A minibinder against adenosylcobinamide kinase from Candidatus Borkfalkia

The binder covers a small, largely hydrophobic surface of adenosylcobinamide kinase, formed by two strands near the C-terminus and the turn between them, with polar residues along its rim. All structures and binding outcomes described here come from computation rather than experiment.

Target sequence: MLTLVIGGRSQGKIEFIRTQFGLSDAEIVSASQIDAYPSARALVHLEELVRERGGAALSALEEWLASEDRIVCCDEVGLGVVPVDRAEREYRDEVGKTLCALAARAERVYRVIAGIGQRIK

Starting binder sequence (91 residues): SEEDRREAEEMIRSLRELRRKLREEGASEELLDEVEFYIEVFEARKNEGLTSEEFKKRLERSGVMDKLSEEFKEAVRNSNDPELRKFFLGQ

The predicted pose of the binder on its target:
Amino acid sequence: MLTLVIGGRSQGKIEFIRTQFGLSDAEIVSASQIDAYPSARALVHLEELVRERGGAALSALEEWLASEDRIVCCDEVGLGVVPVDRAEREYRDEVGKTLCALAARAERVYRVIAGIGQRIK
Amino acid sequence: SEEDRREAEEMIRSLRELRRKLREEGASEELLDEVEFYIEVFEARKNEGLTSEEFKKRLERSGVMDKLSEEFKEAVRNSNDPELRKFFLGQ
């Protein structure tokens, strides 16, 4: 089972994951650290991995995603004013594509706003 | 509970009316976006059926109430809406 948790920056997504799924701090790691902690149950800050690897971020996670009960947390980048910087627009587009792909695969999707998690899939 | 969802819906209506009036008055996009954000917050309360206590606790932990702009507070003050004033300004 794959669960996707999305929401704006600083909306309480990590605390939501901890309490909703009963995870310890050791079970929650940055997506950028997956190679060092492959047994993690939840990966957070997927948007940072996308910044590092672009479209290859999802490919880097494929083996880990194949296991049961995986949780992925990602900022919804693209809220507010559209950036004038081309690199930032491309980054926002890449996060959006990655989130669309993950949302299609996930059995559950939550959006978190102001500490409130809503099941949207 | 049903009562909790009804309370959320009443606040959503108040915020939508505020947004409509502010738009007619030519309010900035930043202010309109802030009102829209709080509409979404109360939509989340409604959909999850949170009690007033649960909702306020979530808002407190998230820190969003510490980020109310002065423009938003003035708009609520000028609206003469007692529910908005009670919630956002502490009366």
């Amino acid at each position: 089972m794959l669960t996707l948790v999305i929401g704006g920056r600083s909306q309480g997504k990590i605390e939501f994951i901890r309490t909703q799924f009963g995870l310890s701090d050791a079970e929650i790691v940055s997506a950028s650290q997956i190679d060092a902690y492959p047994s993690a149950r939840a990966l957070v800050h997927l948007e940072e991995l996308v910044r590092e690897r672009g479209g290859a971020a999802l490919s880097a996670l494929e083996e880990w995603l194949a296991s049961e009960d995986r949780i992925v947390c990602c900022d919804e980048v693209g809220l507010g004013v559209v950036p004038v910087d081309r690199a930032e627009r491309e980054y926002r587009d890449e996060v959006g594509k990655t989130l669309c792909a993950l949302a299609a695969r996930a059995e559950r999707v939550y959006r978190v706003i102001a500490g409130i998690g809503q099941r949207i899939k | 509970s049903e009562e909790d969802r009804r309370e959320a819906e009443e606040m959503i209506r108040s915020l939508r009316e505020l947004r409509r009036k502010l738009r007619e008055e030519g309010a900035s996009e930043e202010l309109l976006d802030e009102v829209e954000f709080y509409i979404e917050v109360f939509e989340a309360r409604k959909n999850e059926g949170l009690t007033s206590e649960e909702f306020k606790k979530r808002l407190e932990r998230s820190g969003v109430m510490d980020k109310l702009s002065e423009e938003f507070k003035e708009a609520v003050r000028n609206s003469n809406d007692p529910e908005l004033r009670k919630f956002f300004l502490g009366q």

On binder helix 2, F37 rests against target I113, V41 against I113 and A114, A44 against I116 and Q118, and E48 against G117 and Q118. Binder L50, in a loop, and F55, on helix 3, meet target I116. Further along helix 3, R58 lies against target G115 and I116, and R61 forms a salt bridge with target E15. Binder S62 and the loop residue V64 cover target A114.

(1) The S62R mutant looks like a large step backward in predicted binding. Binder S62, on helix 3, sits against target A114, whereas the arginine version cannot be placed reliably on the target. A long, charged side chain probably fits poorly this close to the turn, and the starting design remains the running best.

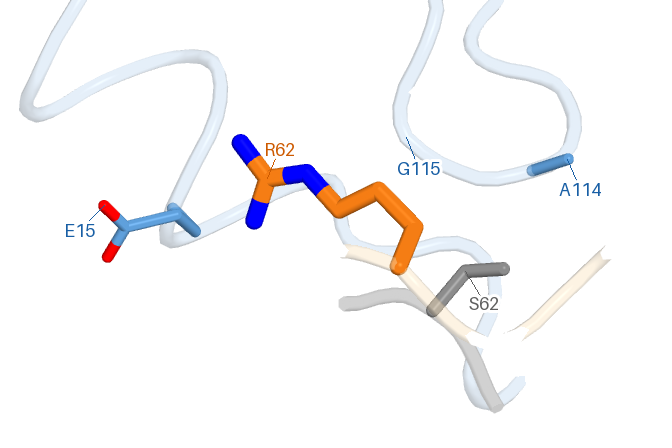
Binder mutation S62R, with the old side chain in gray, the new one in orange, and target E15, A114 and G115 in blue. Throughout, dashed lines are the polar contacts of just the one model drawn; the description keeps to bonds found in a majority of the models.

(2) For A44Y, predicted affinity is sharply down. The methyl group of binder A44, on helix 2, lies against target I116 and Q118, and with tyrosine no dependable binding mode emerges. The ring may be too bulky to let the helix settle against the strand, so alanine stays.

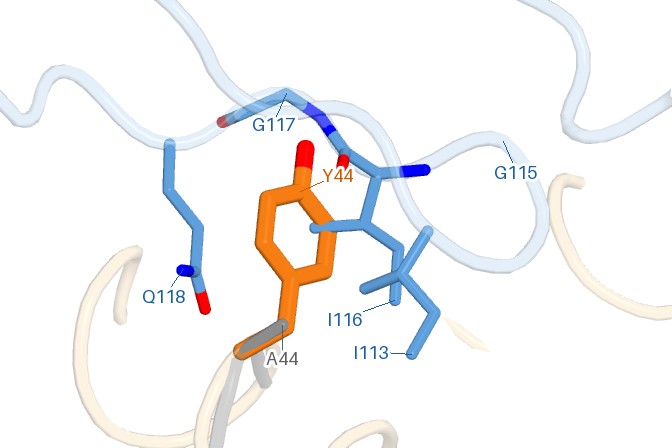
A44Y superimposed on the earlier design's pose, with target I113, I116 and Q118.

(3) With E40Y, the binder is expected to hold the target much less firmly. Binder E40, on helix 2, only grazes target I113, yet the mutant's position on the target is uncertain. That slight contact does not explain the loss, although removing a negative charge near target R111 may contribute. Glutamate is retained.

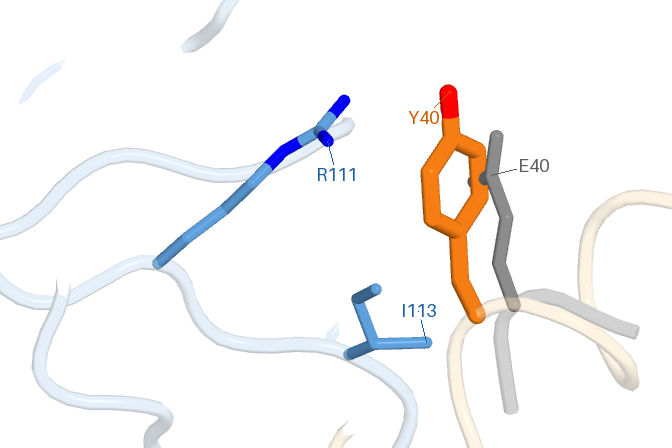
E40Y beside target R111 and I113.

(4) If the binder takes on F37Y, its engagement with the target is predicted to be enhanced. Binder F37, on helix 2, contacts target I113. Tyrosine keeps that contact and also lies against target Q11, forming a hydrogen bond with it. Elsewhere, binder E48 exchanges its contact with target G117 for one with I116. The hydroxyl plausibly suits the polar rim while the ring continues to cover hydrophobic surface. This mutant becomes the running best.

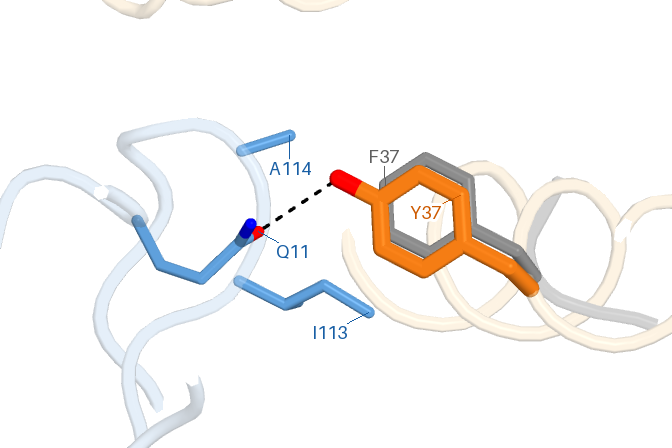
F37Y with target Q11, I113 and A114.

(5) The R45W variant is computed to be a weaker binder than the running best. At this position on binder helix 2, arginine and tryptophan alike only brush target I116. The large ring gains no real packing, and the contacts leave the decline unexplained. Arginine stays.

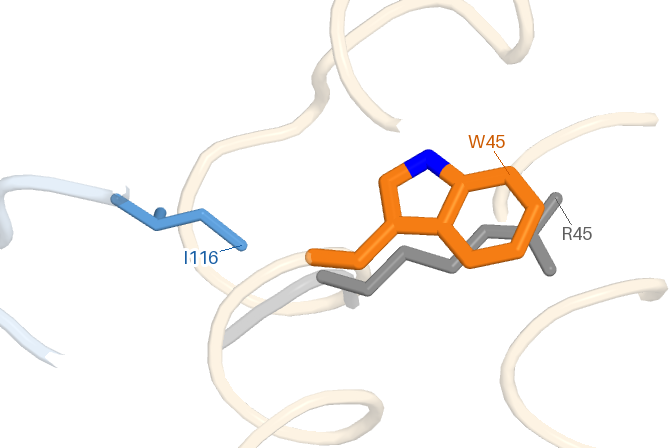
R45W near target I116.

(6) The S62I mutant looks like a major setback in modelled binding. Binder S62 contacts target A114, but isoleucine yields no trustworthy arrangement of the complex. Since a charged and a hydrophobic replacement both fare badly, limited room is the likelier cause, and serine is kept.

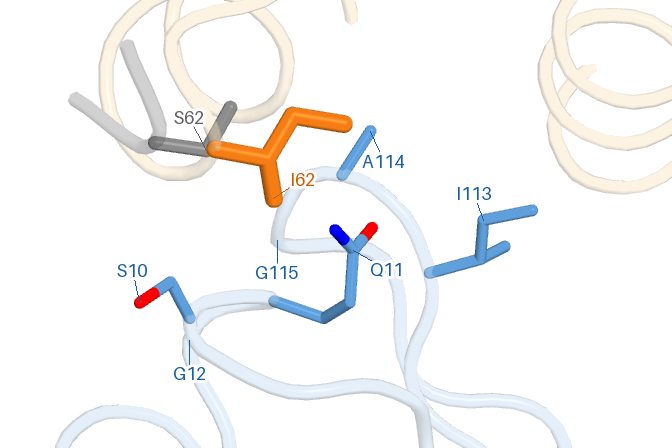
S62I overlaid on the earlier design's pose, with target Q11, I113, A114 and G115.

(7) For Y37V, computed affinity falls steeply. Binder Y37 reaches target Q11 and I113, whereas the valine version has no well-defined placement. A short, branched side chain presumably cannot replace either the ring's surface or the hydrogen bond to Q11. Tyrosine remains.

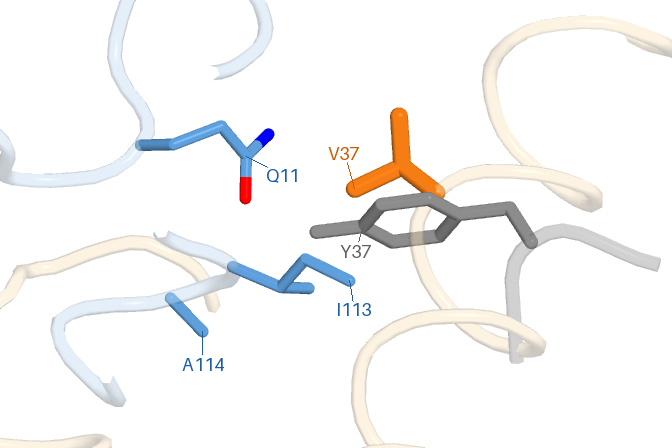
Y37V with target Q11, I113 and A114.

(8) With Y38W, the binder is predicted to hold the target more firmly. Neither residue at this position on binder helix 2 makes a persistent contact with the target, so direct interactions do not account for the gain. An effect on the binder's own packing is possible. The running best now carries F37Y/Y38W.

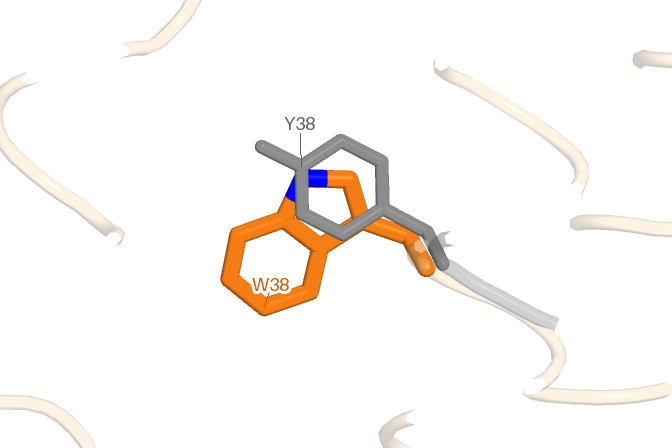
Y38W, with no target residue near enough to be drawn.

(9) If the binder takes on Y37H, its engagement is expected to be impaired. Histidine still lies against target I113 but loses both the packing and the hydrogen bond that tyrosine makes with target Q11. The penalty is milder than with valine, which suggests that a smaller ring does part of the job. The mutation is not carried forward.

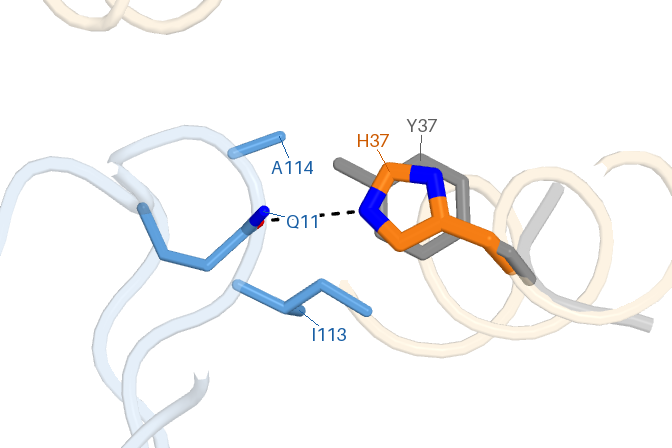
Y37H with target Q11, I113 and A114.

(10) The R58F variant is modelled as a far weaker binder than the running best. Binder R58, on helix 3, lies along target G115 and I116, and with phenylalanine the binding mode is unresolved. A flexible chain with a water-compatible tip may follow the turn in a way that a rigid ring cannot. Arginine is kept.

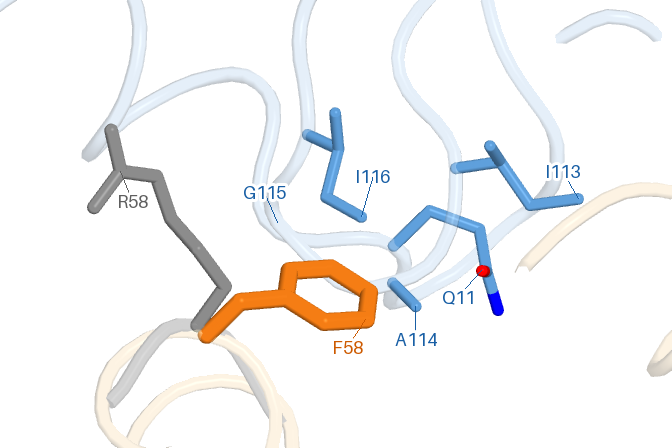
R58F superimposed on the earlier design's pose, with target A114, G115 and I116.

(11) The E48D mutant looks like a step backward in predicted binding. Binder E48, on helix 2, rests against target I116 and Q118. Aspartate gives up this packing and forms a hydrogen bond to Q118 instead. Because the charge is unchanged, the extra methylene of glutamate appears to be worth more than the new bond, and E48 stays.

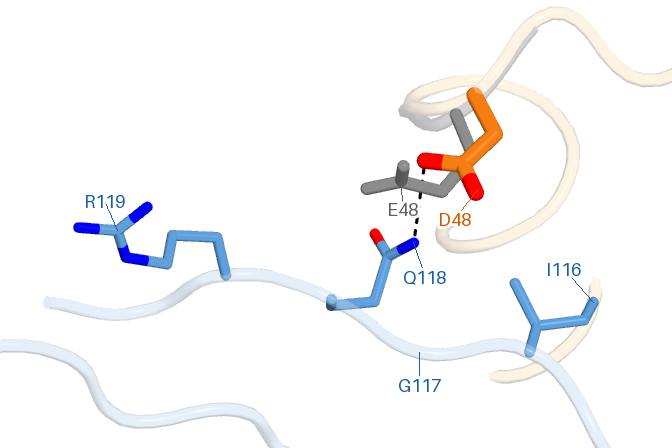
E48D beside target I116, G117, Q118 and R119.

(12) For A44Q, expected affinity is down by a wide margin. The fit of binder A44 against target I116 and Q118 gives way to a complex that cannot be modelled with confidence. Glutamine is slimmer and more flexible than tyrosine, but apparently still too large or too polar here. The running best is unchanged.

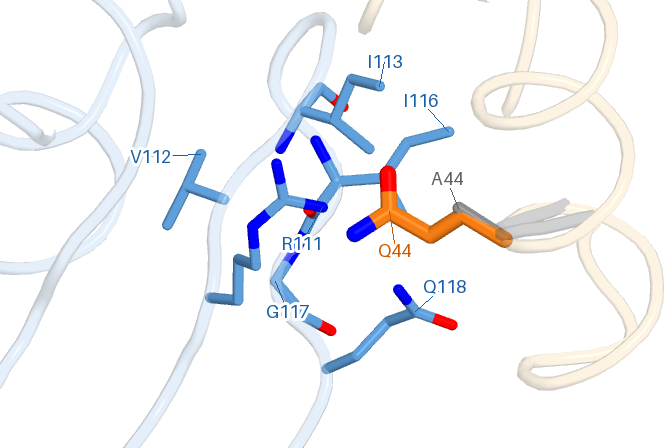
A44Q overlaid on the earlier design's pose, with target R111, I113, I116 and Q118.

(13) With Y37G, the binder is computed to grip the target far less firmly. Removing the side chain abolishes the interactions with target Q11 and leaves only a glancing contact with I113. Glycine may also destabilize helix 2, although the valine and histidine results point to the value of the tyrosine itself, which is retained.

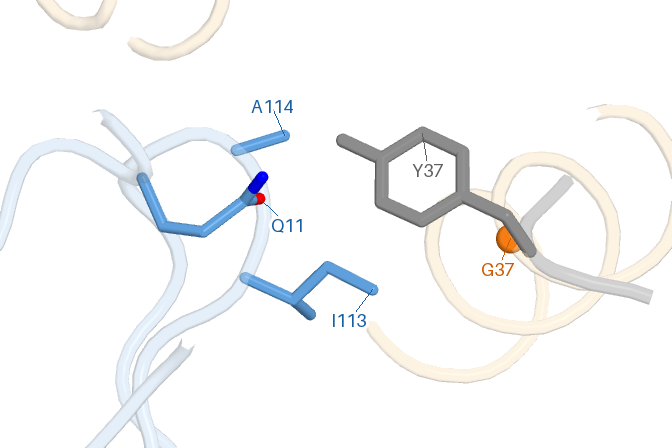
Y37G with target Q11, I113 and A114.

(14) If the binder takes on L59Y, its engagement is predicted to be severely impaired. Binder L59, on helix 3, makes only marginal contact with target A114, as does tyrosine, so the contacts offer no explanation. The larger ring might disturb packing between the binder's helices. Leucine stays.

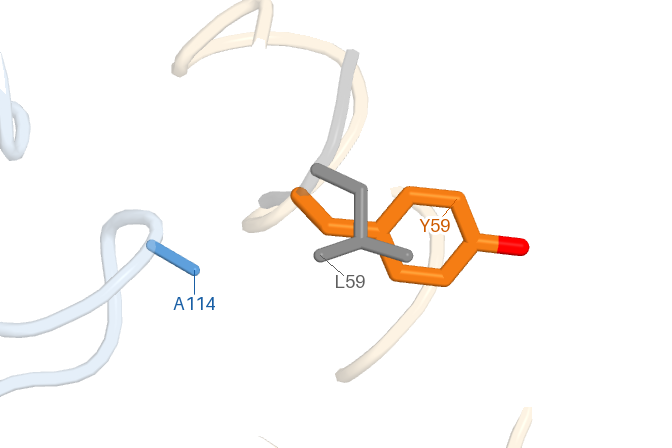
L59Y near target A114.

(15) The A44R variant is predicted to be a much weaker binder than the running best. Arginine keeps alanine's contacts with target I116 and Q118, reaches I113, and forms hydrogen bonds with Q118 and with the backbone of R111 and I116. Binder E40 also comes to rest on target I113. However, the new positive charge sits close to that of target R111. Repulsion may add to the cost of bulk suggested by tyrosine and glutamine, outweighing the extra contacts. Alanine is kept.

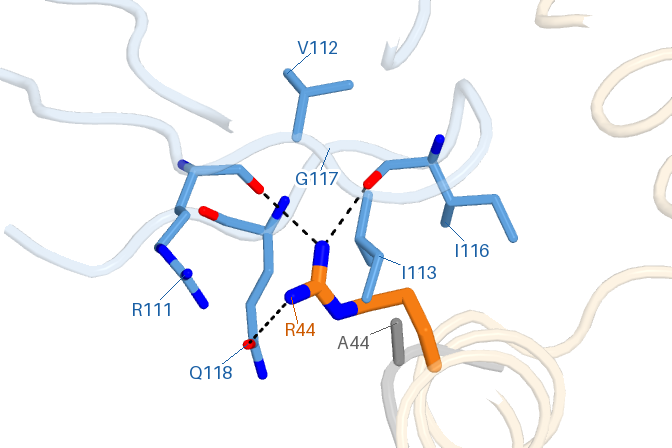
A44R with target R111, I113, I116 and Q118.

(16) The A44D mutant looks like a large loss in computed binding. Whereas binder A44 nestles against target I116 and Q118, the aspartate version finds no reliable position on the target. Even this short side chain is larger than alanine, and burying its charge beside I116 is probably costly. The mutation is not adopted.

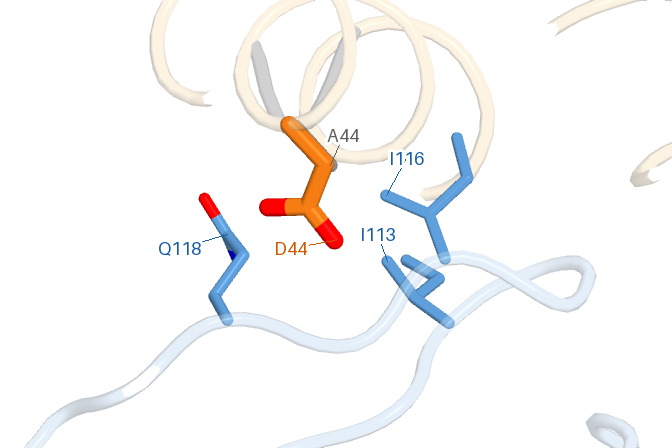
A44D superimposed on the earlier design's pose, with target I113, I116 and Q118.

The best design overall is F37Y/Y38W, which has a confidently modelled interface and is predicted to bind far better than the starting design. In its complex, binder E40 forms a salt bridge with target R111, while the initial bridge between binder R61 and target E15 is no longer seen.

Final binder sequence: SEEDRREAEEMIRSLRELRRKLREEGASEELLDEVEYWIEVFEARKNEGLTSEEFKKRLERSGVMDKLSEEFKEAVRNSNDPELRKFFLGQ

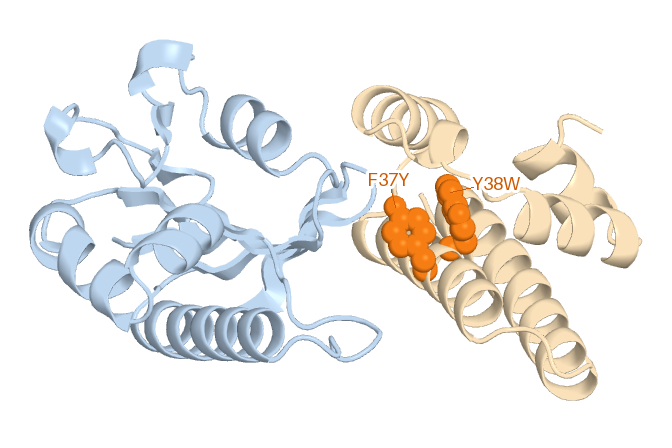
The whole final complex, with the target in pale blue, the binder in pale orange, and side chains that differ from the start as orange spheres.

The predictions favor a binder that fits closely around target I113, A114 and I116, using hydrophobic side chains at binder V41, L50, F55 and V64, although none of these is tested by mutation. Where the helices approach the target most tightly, they favor the small A44 and S62. At the rim, they favor tyrosine at binder position 37, spanning target I113 and Q11, glutamate at 40 near target R111, and the long, flexible E48 and R58. Tryptophan is preferred to tyrosine at binder position 38, apparently for indirect reasons.

The predictions argue against enlarging binder positions 44 or 62, shortening 37 or 48, and introducing the aromatic residues tried at 40, 45, 58 and 59. On this surface, a new hydrogen bond appears to help when it extends an existing fit, but not when it comes with lost packing, added bulk in a tight space or a nearby like charge.